Q: The target is a DUF2442 domain-containing protein from Bacillota: MNKDINYYLSRGFDAKAAEYFSNGRKIIQAVTANDDFTLTLHFDNGEVRLLDMKPVLLPGTVFEPFSKIENFKRVYLDSSHCVSWDIDPAIDSTVVWSNKIDLCPDSCYMDSQPIKGGI

The starting design is a 72-residue minibinder: GEKEIKKILLKIIEMEAEKSKGYGLEGAYNELSSEDKKKLLEEFPNFDPSEYPSIAPTPEILVDFIYDELKN

Co-folded model of the target and the binder:
């Protein structure tokens, strides 16, 4: 059973996270990288959401290599439905997990915005 | 015990934070030493990193949350 929002607030989560978890965790079904460094995300609840990756792609972060559009477009969903990129495309991230940079569905949902006029 | 388990959970959380925006603990868990995995699974044999969030205002809040959920 899902706990209510007050359960998560009492555990120290902020309001955004508490609201998200109280409504149930979401699973990503599809991801598309857009030319403006945003991701279009399709969730298992039927929502389509837009995630702006530009704040994450800043110099000094692990995501910096993906500030090049050709690298950013190599996004995929891994077997755990996490948004993923391979640091070195010649290395198999299923064997060398340190080669994978990922975002889990919880973060993707909480940081994304509904598509205008969407569900 | 609790102190040792919380130390292991903190390793998982900090390792994931270094490699991503702190989302998804499975990869970090899989990179734990065999000793740390053994200690965690001895106390919590059904531990599944995919069942827990990787987001909280601080790593300490997340450690305490996961530990409390494991004890349920």

Where do they meet?

A: Binder helix 4 and the loop before it cover target Y7, Y8, R11, G12, F13 and F21. Another binder loop lies along target L103 and C104, while helices 1 and 2 touch target W97. All structures and outcomes here are computed, not measured.

Q: The start is our first reference. Should I worry that P57H wrecks binding?

A: Yes, binding is predicted to worsen. Binder P57 rests against target G12 and F13; with histidine, the binder cannot be placed reliably. The larger ring may not fit.

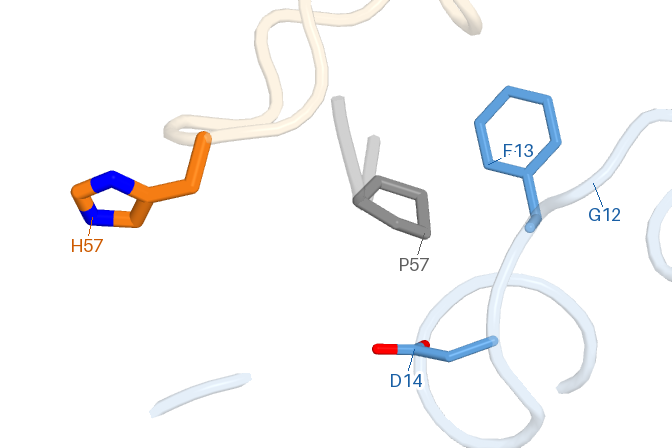
P57H overlaid on the earlier pose, with the old side chain gray, the new one orange, and target G12, F13 and D14 blue. Each close-up shows one of several predicted models, with close polar atoms joined by dashes; the text follows the consensus of the predictions, so the two can differ.

Q: Does binding go down after Y23H?

A: No, it is predicted to stay about level. This loop residue trades target L103, C104 and S107 for I101 and D102, hydrogen-bonding to the latter. The exchange seems even, and Y23 stays.

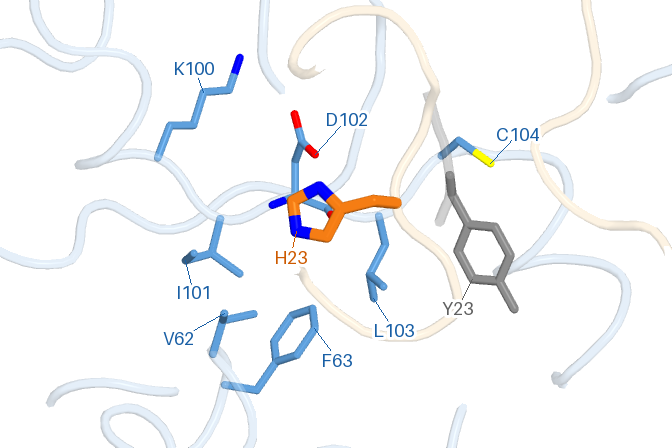
Y23H among target I101, D102, L103 and C104.

Q: Does F65T raise, lower or preserve binding?

A: It lowers predicted binding. From helix 4, F65 nestles among target Y7, Y8, R11 and F13. Small, polar threonine probably cannot fill that largely aromatic patch, and no dependable pose emerges.

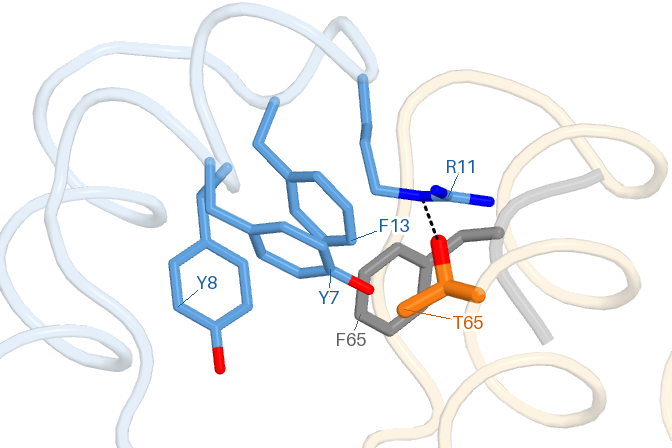
F65T beside target Y7, Y8, R11 and F13.

Q: Is S54T a gain-of-affinity mutation?

A: Yes, predicted affinity improves. The loop serine only grazes target C104. Threonine packs against C104 and D106, hydrogen-bonding to D106 through both backbone and side chain; its extra methyl may settle the loop. Binder K19 and S20 gain contacts with target D102, and K21 with target S107, although binder E51 loses its bond to target R25. This becomes the reference.

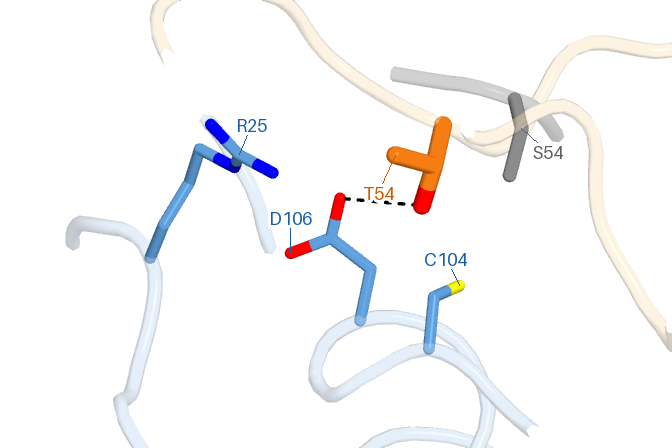
S54T with target R25, C104 and D106.

Q: I need a binder at least as good as the reference. Does M15K clear that bar?

A: No, it is predicted to fall short. M15, in helix 1, leans on target W97. Lysine leaves the pose uncertain, perhaps because a charged tip suits that spot less than greasy methionine.

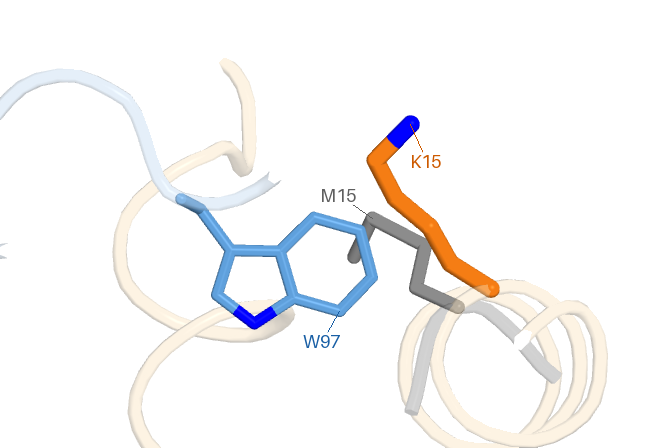
M15K beside target W97.

Q: Does P57A reduce the binder's hold?

A: Yes, the modelled hold weakens. Proline touches target F13 and D14 in this reference, whereas alanine yields no trustworthy placement. Since a smaller residue also fails, proline's shape and rigidity probably matter.

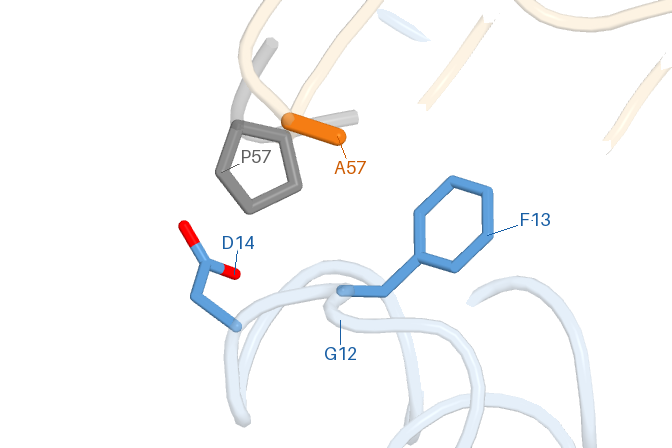
P57A near target G12, F13 and D14.

Q: Should I be worried about P53L?

A: Yes, binding is expected to suffer. This loop proline contacts target F13 and F21, and the leucine variant has no convincing pose. Leucine is hydrophobic too, so lost backbone restraint may be responsible.

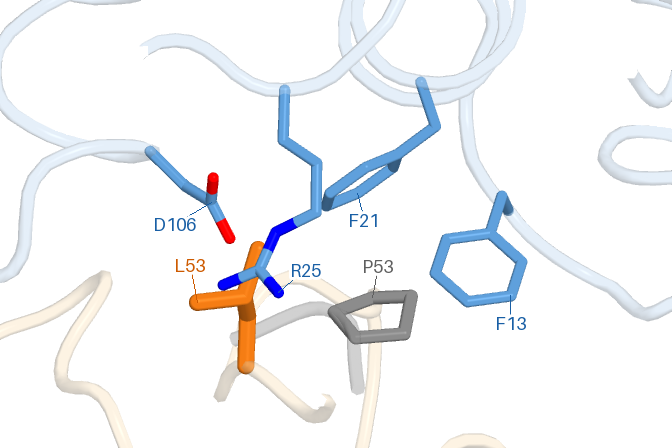
P53L overlaid on the earlier pose, with target F13, F21, R25 and D106.

Q: After I55Y, does binding drop?

A: No, predicted binding rises greatly. The loop isoleucine touches target F21, D106, S107 and M110. Tyrosine keeps F21 and M110, reaches A17 and D14, and hydrogen-bonds to D14. A ring tipped with a hydroxyl seems suited to this greasy patch with its polar edge.

Elsewhere, binder S20 gains a hydrogen bond to target D102, and K21 shifts its backbone bond from target S107 to C104. Binder M15 and P53 lose contact with target W97 and F13, respectively. I55Y joins S54T in the reference.

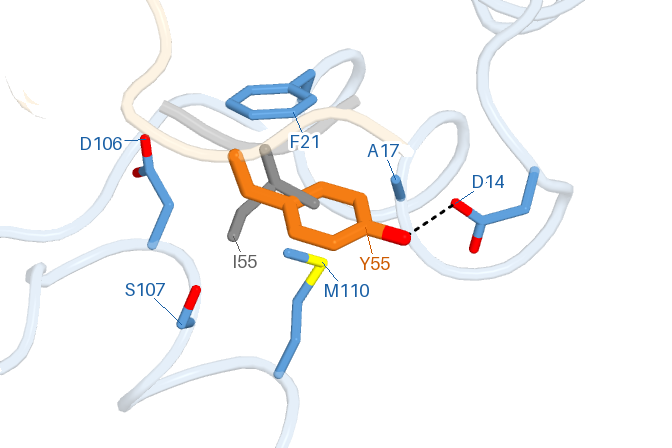
I55Y among target D14, A17, F21 and M110.

Q: Which way does G24P move binding, if at all?

A: Upward, in the prediction. The loop glycine scarcely reaches target C104, while proline packs against both C82 and C104. Added nonpolar surface and a stiffer loop may outweigh a lost bond from binder T54 to the target D106 backbone. G24P is carried forward too.

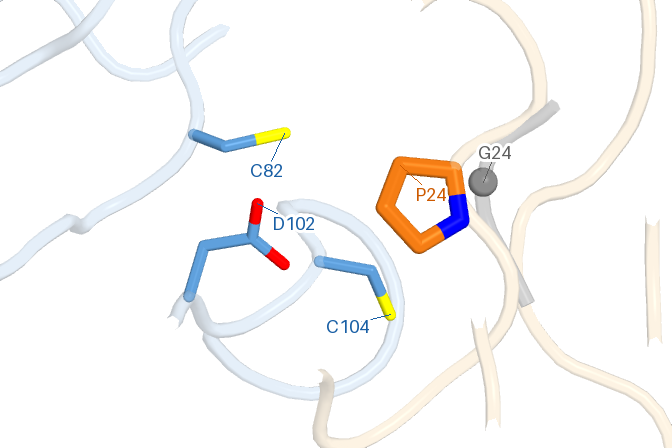
G24P with target C82, D102 and C104.

Q: Does K19Q gain affinity?

A: No, computed affinity is about unchanged. At this helix 1 position, glutamine keeps the packing against target W97 and S98 and the bonds to the K100 and D102 backbones. A bond to W97's backbone goes, but binder M15 regains contact with W97. The charge appears dispensable, and the reference stands.

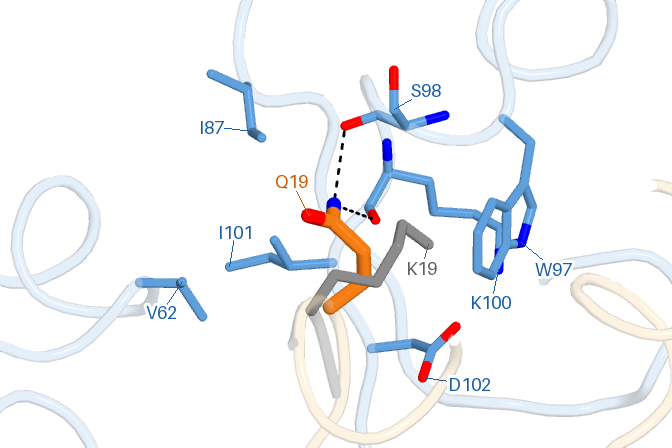
K19Q among target W97, S98, K100 and D102.

Q: Is K21I at least as good as the reference?

A: Yes, it is predicted to roughly match it. Both loop residues contact target V56, F63 and L103 and pair backbones with D102 and C104. The salt bridge to target D111 disappears, suggesting that lysine's hydrocarbon stem and backbone do most of the work. With no clear gain, K21 stays.

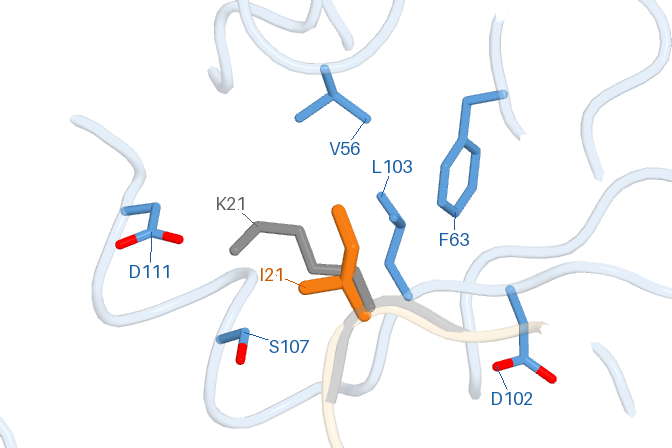
K21I with target V56, F63, L103 and D111.

Q: Does F65L loosen the hold?

A: Yes, the predicted hold is far weaker. Leucine retains target Y7 and F13 but misses Y8 and R11, and binder Y55 loses target D14 and A17. Taken with the threonine trial, this suggests that a broad aromatic face is needed.

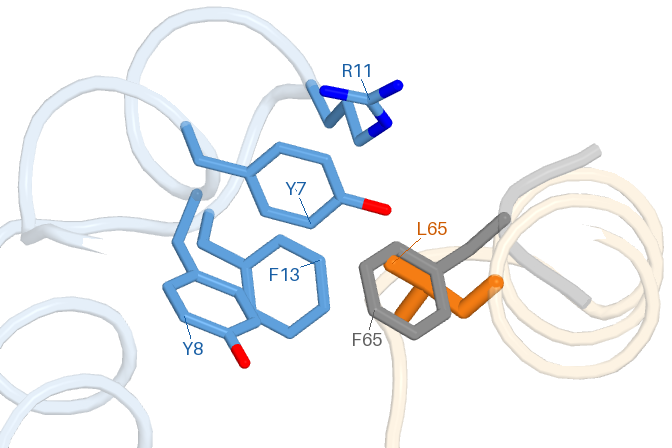
F65L beside target Y7, Y8, R11 and F13.

Q: Is P57E any cause for worry?

A: Yes, binding is predicted to worsen sharply. Proline's packing against target F13 gives way to a negative charge near target D14, and binder Y55 loses packing against D14 and F21. Repulsion probably compounds the cost of removing proline.

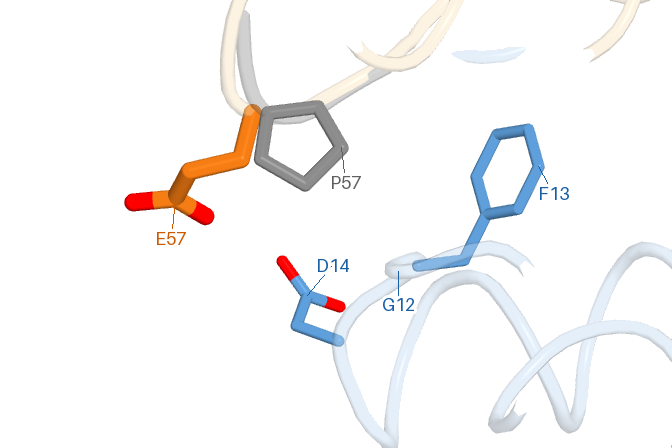
P57E near target G12, F13 and D14.

Q: Does binding fall with I61W?

A: Yes, modelled binding falls steeply. In helix 4, isoleucine sits against target G12 and F13. Tryptophan touches R11 and F13 and bonds to R11's backbone, but binder Y55 loses target D14, and binder K19 its bond to target W97. The bulky ring may nudge the binder out of position.

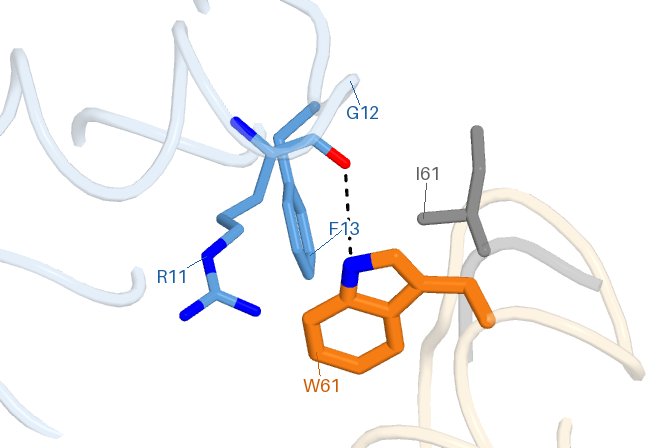
I61W beside target R11, G12 and F13.

Q: Does G27A raise, lower or preserve binding?

A: It lowers computed binding. This helix 2 glycine just brushes target W97. Alanine adds a backbone hydrogen bond to W97, and binder M15 touches W97 again, so the contacts do not explain the decline.

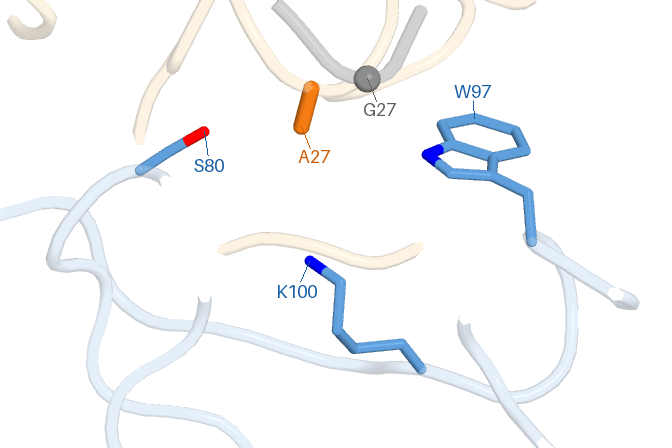
G27A with target S80, W97 and K100.

Q: Does Y52R improve affinity?

A: No, it reduces predicted affinity. Either loop residue bonds through its backbone to target R25, but binder Y55 loses target F21, and binder E69 its bond to target Y7. Arginine may be unwelcome near positive R25, or tyrosine may support the loop.

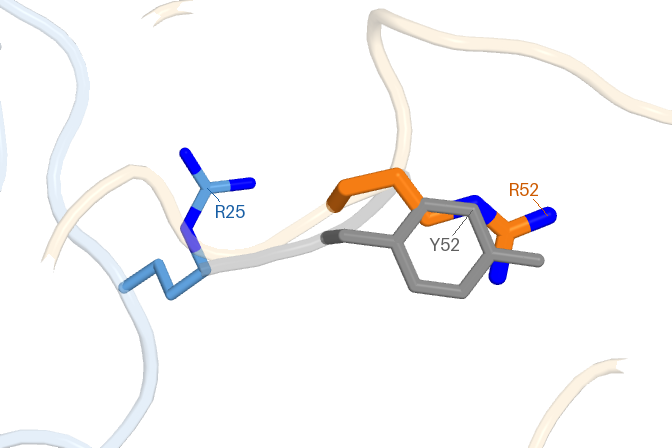
Y52R beside target R25.

Q: Which design is best overall?

A: The one carrying G24P, S54T and I55Y, predicted to bind far better than the start: GEKEIKKILLKIIEMEAEKSKGYPLEGAYNELSSEDKKKLLEEFPNFDPSEYPTYAPTPEILVDFIYDELKN

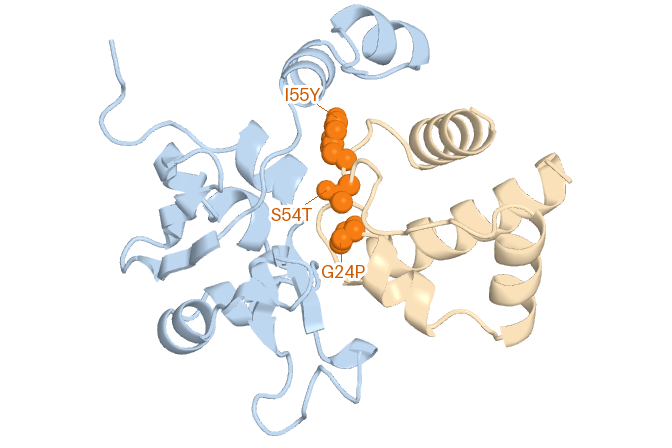
The final complex, target pale blue and binder pale orange, with the mutated side chains as orange spheres.

Q: What does this target want from a binder?

A: The predictions favor tyrosine at binder position 55, spanning target F21, M110 and D14; threonine at 54, bonding to target D106; and proline at 24, against target C82 and C104. Around target F13, they favor keeping binder P53 and P57, compact hydrophobic I61 and aromatic F65. Positions 19 and 21 tolerate the uncharged replacements tried, which preserve packing and backbone pairing, and 23 accepts histidine.

They disfavor an acid at 57 beside target D14, a bulky ring at 61 and smaller side chains at 65, as well as lysine at 15, alanine at 27 and arginine at 52.